# Design review of a minibinder against prefoldin subunit beta

The target was prefoldin subunit beta from Thermoplasmata.

Target sequence: MPEEIPQQLQDQIARLQQLRSQLQMIVQQRQQVEIRLKELEHAIEEVEKLEGKGEIYRSIGSLLIKVENKNKLLEELKEDKETYELRKTTLEKQEERIKEKLSELQNRLEDALKTARKAQGA

Starting binder sequence: MSLEELKRSLLEKVRAAGGDPEIAERWVERALRENGEITLEEFKAIAVEVIREHAEEEGLPVLDERLGYYVVPPEARPFADAVAEILREESS

Computed backbone of the complex, before any changes:
């Protein structure tokens, strides 16, 4: 890393790296939420299609318990799906905001680097 | 708990409910790989695997294991109920 880079530019580069790390974390969280949503969507579809072809049992702690009310199970799955959809929307908004900050900082840093190169006669 | 005690209880409960012993025999075959002693968690884990495989063979939905729900076809219900009862009896 050139020692001749002004301190202000070094601080901006460090901030850019911080924003990139934050973005990576948010993208990873959003991807996990999307996987969970696909699992929930599949489960809802299959439970709705079951229609007396079998029973549903739930593993809870050390027990195995028969699900007596499939409609209540469907309500629970749909509520979970709604919760994860809200989390996805929140993460998408955070992701968009960080991408905007990254774009602004990248443009300012490029301009500052071009100015520094002109001053050196590059 | 001994494998033989669980095997006897499981087969007895399935037979008493008029269930198909072949489904319980799948559990026995898998459990024999466990060297004579198994925990209740192992008993349950093997049982849900047998249930999932049978549902798959019958063309019923196989839900994601992370959700913790299992579809049990009608012919496997006596097995699932026996497993559930043993788990209730042995959890104190």
């Amino acid at each position: 890393m050139p020692e001749e880079i002004p301190q202000q530019l070094q601080d901006q580069i460090a901030r850019l790296q911080q924003l990139r790390s934050q973005l990576q974390m948010i993208v990873q969280q959003r991807q996990q939420v999307e996987i969970r949503l696909k699992e929930l969507e599949h489960a809802i579809e299959e439970v709705e299609k079951l229609e007396g072809k079998g029973e549903i049992y739930r593993s809870i702690g050390s027990l195995l318990i028969k699900v007596e009310n499939k409609n209540k199970l469907l309500e629970e799955l749909k509520e979970d799906k709604e919760t994860y959809e809200l989390r996805k929307t929140t993460l998408e908004k955070q992701e968009e905001r960080i991408k905007e900050k990254l774009s602004e900082l990248q443009n300012r840093l490029e301009d500052a680097l071009k100015t520094a190169r002109k001053a050196q006669g590059a | 708990m001994s494998l033989e005690e669980l095997k006897r209880s499981l087969l007895e409960k399935v037979r008493a409910a008029g269930g198909d012993p072949e489904i319980a025999e799948r559990w026995v075959e898998r459990a024999l790989r466990e060297n004579g002693e198994i925990t209740l968690e192992e008993f349950k884990a093997i049982a849900v695997e047998v249930i999932r495989e049978h549902a798959e063979e019958e063309g019923l939905p196989v839900l994601d294991e992370r959700l913790g729900y299992y579809v049990v076809p009608p012919e496997a219900r006596p097995f699932a109920d026996a497993v559930a009862e043993i788990l209730r009896e042995e959890s104190s």

All structures and binding outcomes described here were predicted by computation, and none was measured.

1. The starting design was the first template, the running best on which mutations were made, and it received L67->V, Y70->F and R88->K. Binder L67 had rested on target R36, Y70 had paired backbones with target Y57, and R88 had grazed target L63. The mutant ranked lower and was dropped. V67 shifted to target E39 and A43, while F70 kept the pairing and added contact with target Y57 and L64. These contacts did not explain the decline.

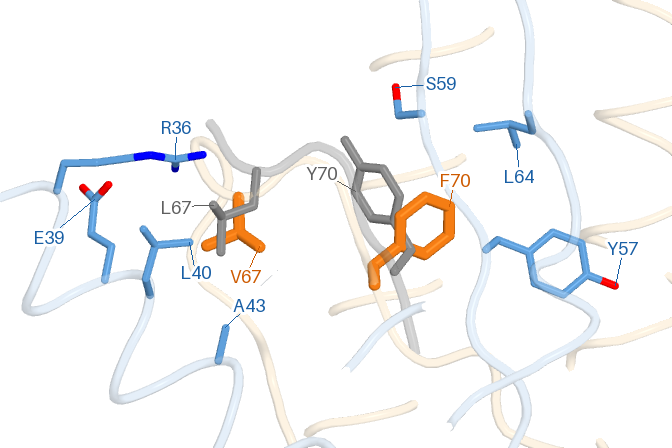
Y70->F and L67->V, with old side chains gray, new ones orange, and target residues including R36, E39, Y57 and L64 blue. Throughout, dashed lines are the polar contacts of just the one model drawn; the text follows the consensus of the predictions, so the two can differ.

2. Y69->L changed a strand residue that had touched target I56, R58, V67 and L73 and hydrogen-bonded to R58. R77->E changed a helix residue salt-bridged to target E55 but close to the positive target K66. Predicted affinity increased, and this mutant became the template. L69 lay against target I56, R58, L73 and L77, and E77 touched target E55 despite their like charges. Leucine may have fitted this largely hydrophobic patch better, although relief of the repulsion from target K66 could also have contributed.

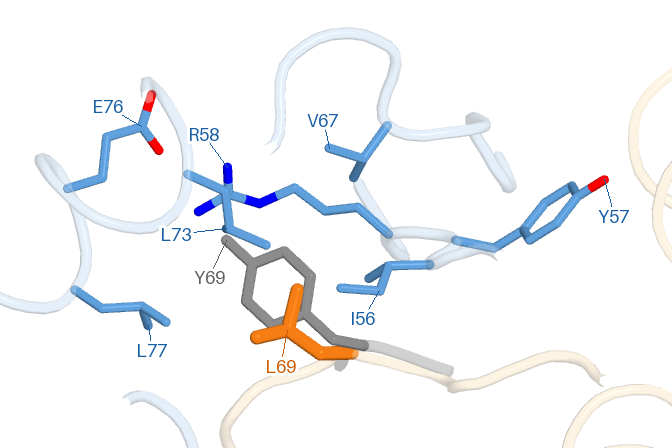
Y69->L among target I56, R58, V67, L73 and L77.

3. L63->R, E77->F and A84->E replaced binder residues touching target A43 and E46, target E55, and target L64, respectively. The set was predicted to be strongly deleterious. R63 moved to target H42, F77 lay on target G54 and E55, and E84 touched target L64 and I65 while hydrogen-bonding to the target K66 backbone. Putting charges at two formerly nonpolar contacts was a plausible cost.

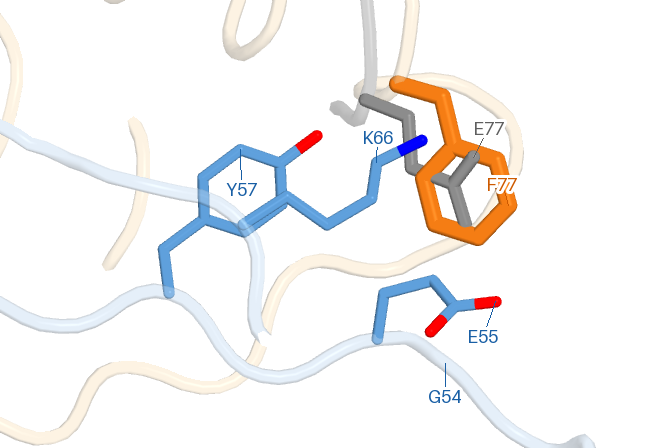
E77->F beside target G54, E55, Y57 and K66.

4. The mutations were R66->Y, L69->T and A80->G. Binder R66 had formed a salt bridge with target E39, L69 had occupied the patch around target I56 and L73, and A80 had touched target Y57. The mutant ranked far lower, and no reliable bound arrangement emerged. Losing the charge pair, shrinking a hydrophobic side chain and loosening a helix with glycine could each have contributed.

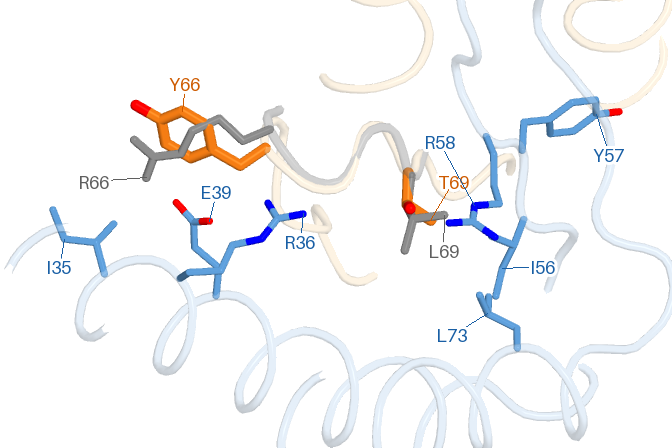
L69->T and R66->Y with target R36, E39, I56, R58 and L73.

5. K44->Y was paired with D64->K. Binder K44 had hydrogen-bonded to target S59 and the backbone of target G61 and L63, while D64 had sat against the like-charged target E39. Predicted affinity decreased. Y44 kept the bond to target S59 and touched target L64 but lacked the backbone bonds, and K64 met target E39 without forming a salt bridge. Lysine's flexible, charged tip may have suited that target turn better than a rigid ring.

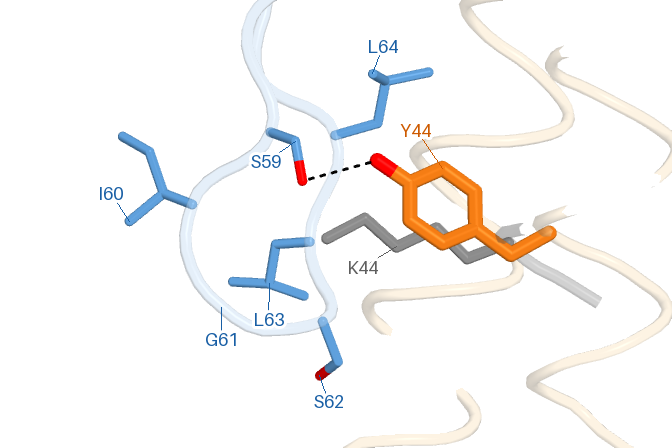
K44->Y beside target residues S59 through L64.

6. V71->F and L87->F enlarged two hydrophobic binder residues, the first resting on target L50 and the second on target L63 and L64. Together they were expected to hurt severely. The binder could not be placed with certainty, so its contacts were unknown. One or both rings may have been too bulky for sites that had held aliphatic side chains.

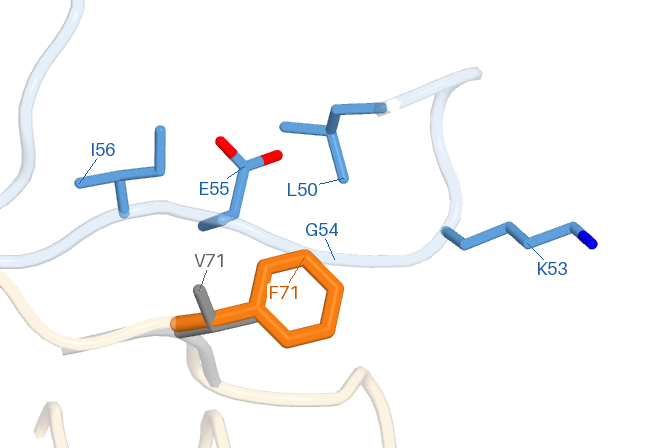
V71->F near target L50, K53 and I56.

7. This mutant combined L67->F, A84->V and L87->Q. Binder L67 had only brushed the target helix from R36 to A43, A84 had touched target L64, and L87 had covered target L63 and L64. The combination was predicted to be highly damaging. F67 reached target R36, L40 and L77, V84 added target Y57, and Q87 added a hydrogen bond to the target L64 backbone. Binder K44, however, lost its bond to the target L63 backbone, so the new contacts may have come at the expense of existing ones.

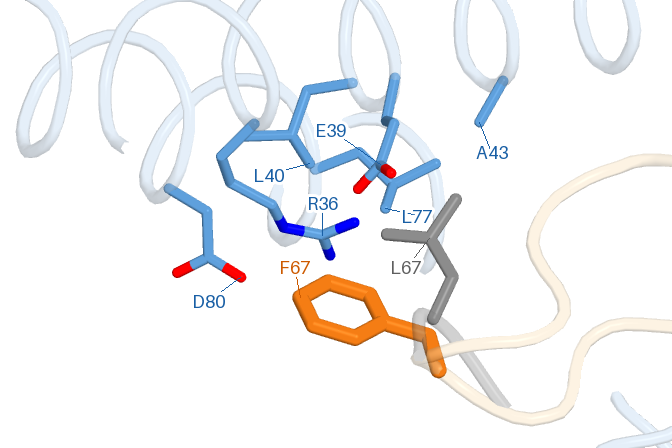
L67->F among target R36, E39, L40, A43 and L77.

8. V72->I, D81->Q and L87->F came next. Binder V72 had paired backbones with target E55 and touched target Y57, D81 had hydrogen-bonded to that tyrosine, and L87 had lain on target L63 and L64. Predicted affinity decreased sharply, with no dependable model of the complex. Every replacement was larger, which suggested crowding along the target strands.

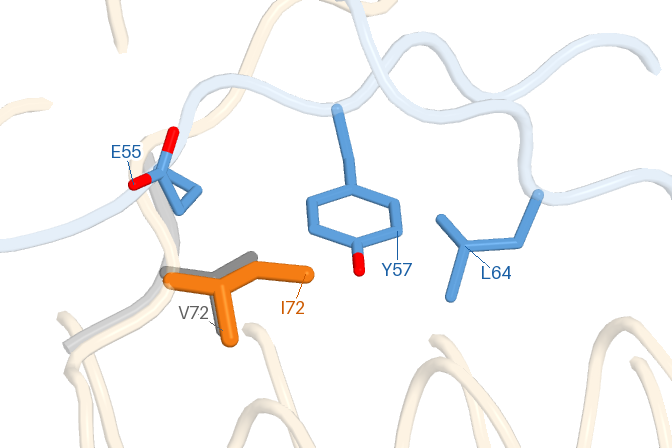
V72->I with target E55, Y57 and L64.

9. D64->H, V71->R and P73->Y altered binder residues that had, in order, touched target E39, rested on target L50 and skimmed target K53 and G54. This mutant ranked much lower than the template. H64 touched target E39 and A43, R71 stayed on target L50, and Y73 hardly reached target G54. Binder L69 lost target I56, and binder L63 traded target A43 for I56. A long, charged side chain at 71 may have disturbed this hydrophobic cluster.

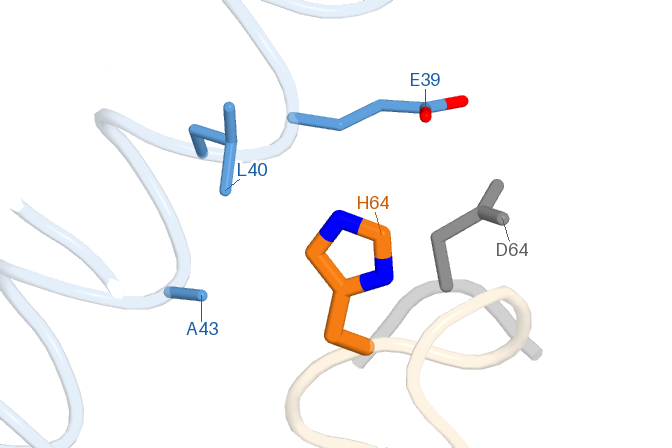
D64->H beside target E39, L40 and A43.

10. E77->Y, A84->I and S91->L all fell in the binder's last helix, where E77 had touched target E55, A84 had touched target L64, and S91 had hydrogen-bonded to target S62. They were predicted to be neutral together, and the template stayed. Y77 bonded to the target E55 backbone, I84 spread over target Y57, L64 and I65, and L91 lay on target S62 and L63. Losses, including binder L69's contact with target I56, may have offset these gains.

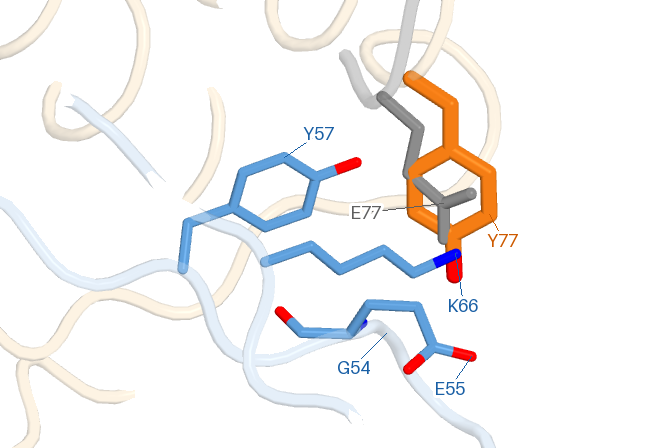
E77->Y with target G54, E55, Y57 and K66.

11. K44->E, D64->G and D81->Q changed the binder residues that had bonded to the target turn around G61, touched target E39 and bonded to target Y57, respectively. Predicted affinity was essentially unchanged, and none was kept. E44 bonded only to target S59, while G64 and Q81 made just glancing contact. The lost hydrogen bonds were perhaps dispensable, or were balanced by removing the acid beside target E39.

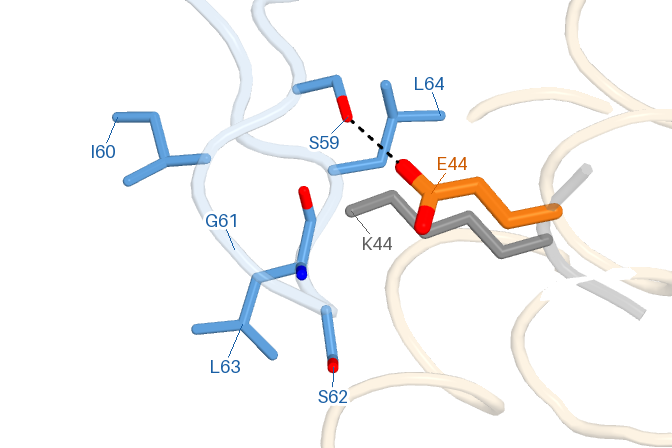
K44->E beside target S59, G61, S62 and L63.

12. The binder received V62->N, R66->Q and D81->N. V62 had grazed target H42, R66 had been salt-bridged to target E39, and D81 had bonded to target Y57. The mutations were predicted to be tolerated, though without a gain to carry forward. N62 remained peripheral, N81 kept the hydrogen bond, and Q66 lost the salt bridge and only brushed target R36. That bridge may have been worth little, or a new bond from binder E77 to target Y57 compensated.

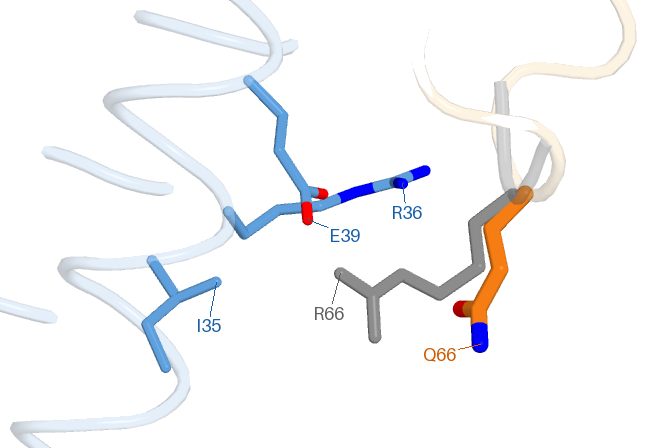
R66->Q near target I35, R36 and E39.

13. L11->M, Y70->I and E77->R were made together. Binder L11 had made no lasting target contact, Y70 had paired backbones with target Y57, and E77 had touched target E55. The mutant ranked about level with the template, which was retained. M11 stayed out of the interface, I70 preserved the pairing, and R77 restored the salt bridge to target E55. This hinted that the gain in mutant 2 owed more to L69, although neither of its mutations was tested alone.

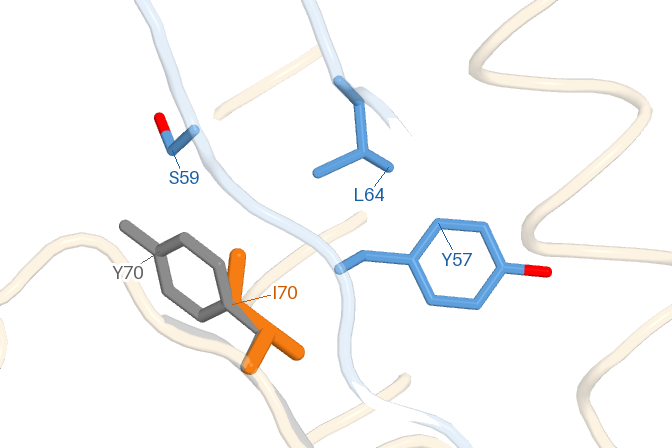
Y70->I with target Y57, S59 and L64.

14. L69->Y and Y70->F changed neighbors in the binder strand. L69 had touched target I56, R58, L73 and L77, and Y70 had paired with target Y57. The pair was expected to hurt. Y69 exchanged target L77 for V67, and F70 again added contact with target Y57 and L64. The result fitted a preference for leucine at 69, but Y70->F had also appeared in the lower-ranked mutant 1 and could have been responsible.

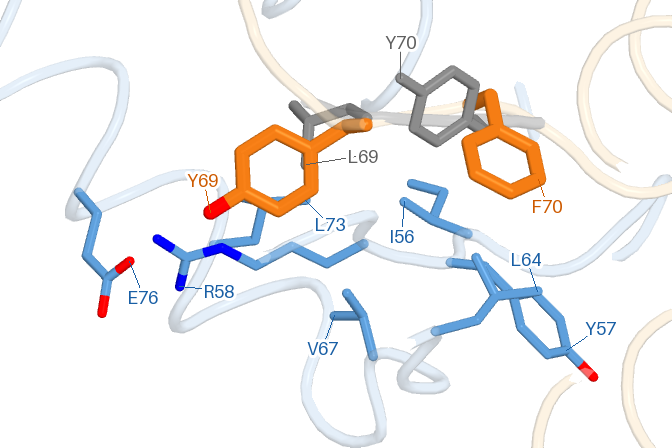
L69->Y and Y70->F among target I56, Y57, R58, L64, V67 and L73.

15. The next mutations were D64->A, G68->A and E75->S. Binder D64 had sat against target E39, G68 had paired backbones with target S59, and E75 had lacked a steady target partner. The set was predicted to be beneficial, and the mutant became the template. A64 touched target E39 without a charge conflict, A68 kept the pairing while also resting on target S59, and S75 stayed clear. Binder R66 settled against target R36 and E39. Less repulsion and a stiffer, better-filled loop were both plausible reasons.

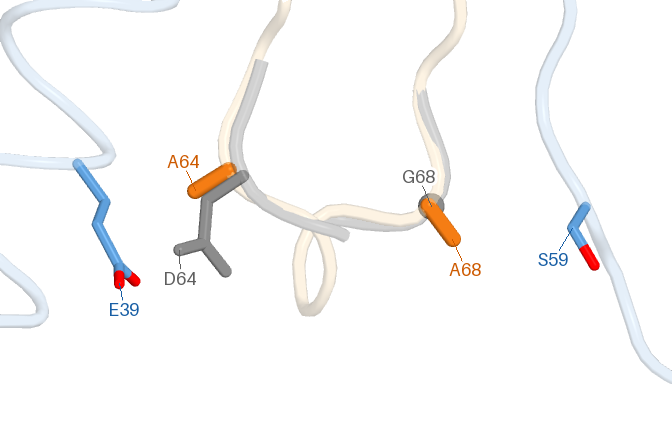
G68->A and D64->A with target S59 and E39.

16. A68->L, P73->L and R88->W followed. Binder A68 had lain on target S59, P73 had skimmed target K53 and G54, and R88 had grazed target L63. Predicted affinity decreased greatly, and the binding geometry was unresolved. Leucine may have been too large at 68, where the two backbones met, though the other mutations could not be excluded.

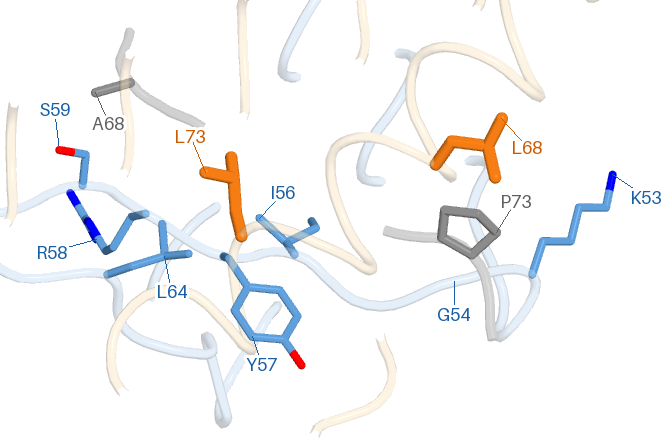
A68->L and P73->L, overlaid on the template's pose, with target K53, G54, R58 and S59.

17. A68->Y, P73->E and L87->D revisited those two loop sites, beside target S59 and target K53 and G54, along with the binder leucine covering target L63 and L64. The mutant ranked far lower and yielded no trustworthy complex. A ring at 68 could have obstructed backbone pairing, and an aspartate would be poorly solvated against two leucines.

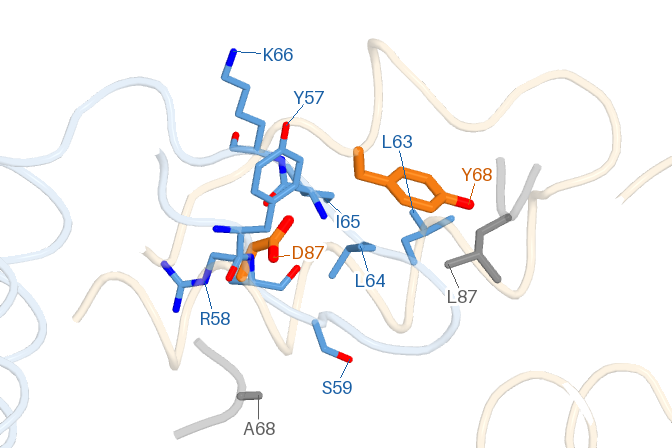
A68->Y and L87->D, overlaid on the template's pose, with target R58, S59, L63 and L64.

18. V62->M and V72->I replaced two binder valines. The first had brushed target H42, and the second had paired with target E55 and touched target Y57. The mutations were predicted to be strongly damaging. M62 remained marginal, I72 kept its contacts and added packing against target E55, and binder D81 gained a salt bridge to target K66. The contacts offered no explanation, although V72->I had also featured in the steep decline of mutant 8.

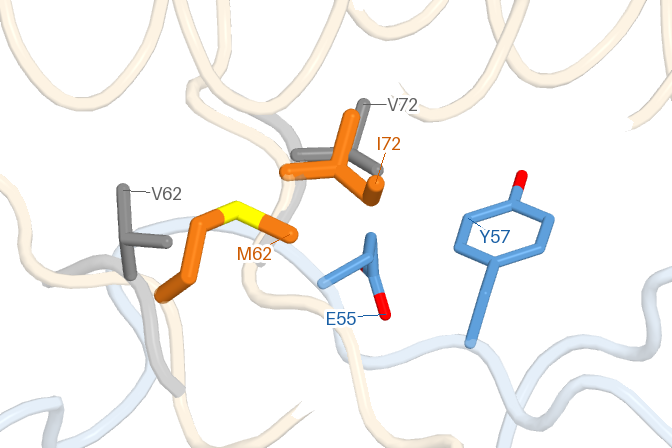
V72->I and V62->M, with target E55 and Y57.

The best design overall was mutant 15, carrying Y69->L and R77->E together with D64->A, G68->A and E75->S. It ranked far higher than the starting design, and its interface was predicted with confidence.

Final binder sequence: MSLEELKRSLLEKVRAAGGDPEIAERWVERALRENGEITLEEFKAIAVEVIREHAEEEGLPVLAERLALYVVPPSAEPFADAVAEILREESS

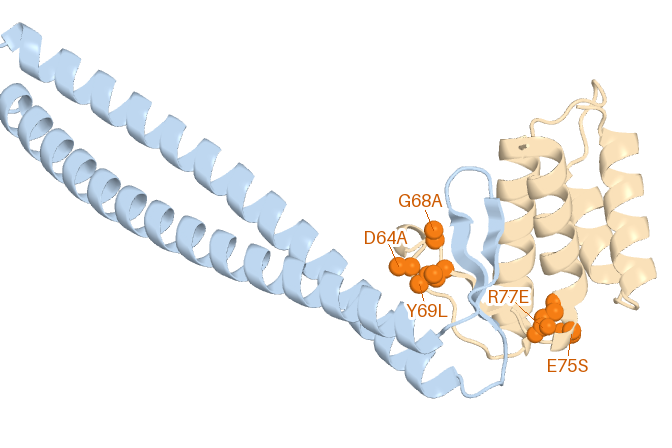
The final complex, with the target pale blue, the binder pale orange and side chains that differ from the start as orange spheres.

The predictions favored a binder that extended the target's sheet, with the backbones of binder positions 68, 70 and 72 hydrogen-bonded to target S59, Y57 and E55. Modest nonpolar side chains accompanied that pairing: alanine at 68, leucine at 69 against target I56, L73 and L77, and valines at 71 and 72 on target L50 and Y57. On one flank, binder L63 met target A43 and E46, and an uncharged A64 faced target E39. On the other, binder A80, V83, A84 and L87 presented a hydrophobic helix face to target Y57, L63 and L64.

The polar contacts of binder K44, R66, E77, D81 and S91 appeared more negotiable, since each was replaced in a mutant of roughly unchanged rank. The predictions disfavored mutants with large residues at binder 68 or 71, phenylalanine at 70, isoleucine at 72, arginine at 63, or an aromatic or polar residue at 87. Because mutations always came in groups, these preferences were inferences. Overall, the predictions favored preserving the backbone pairing and its close aliphatic packing over enlarging side chains to gain contacts.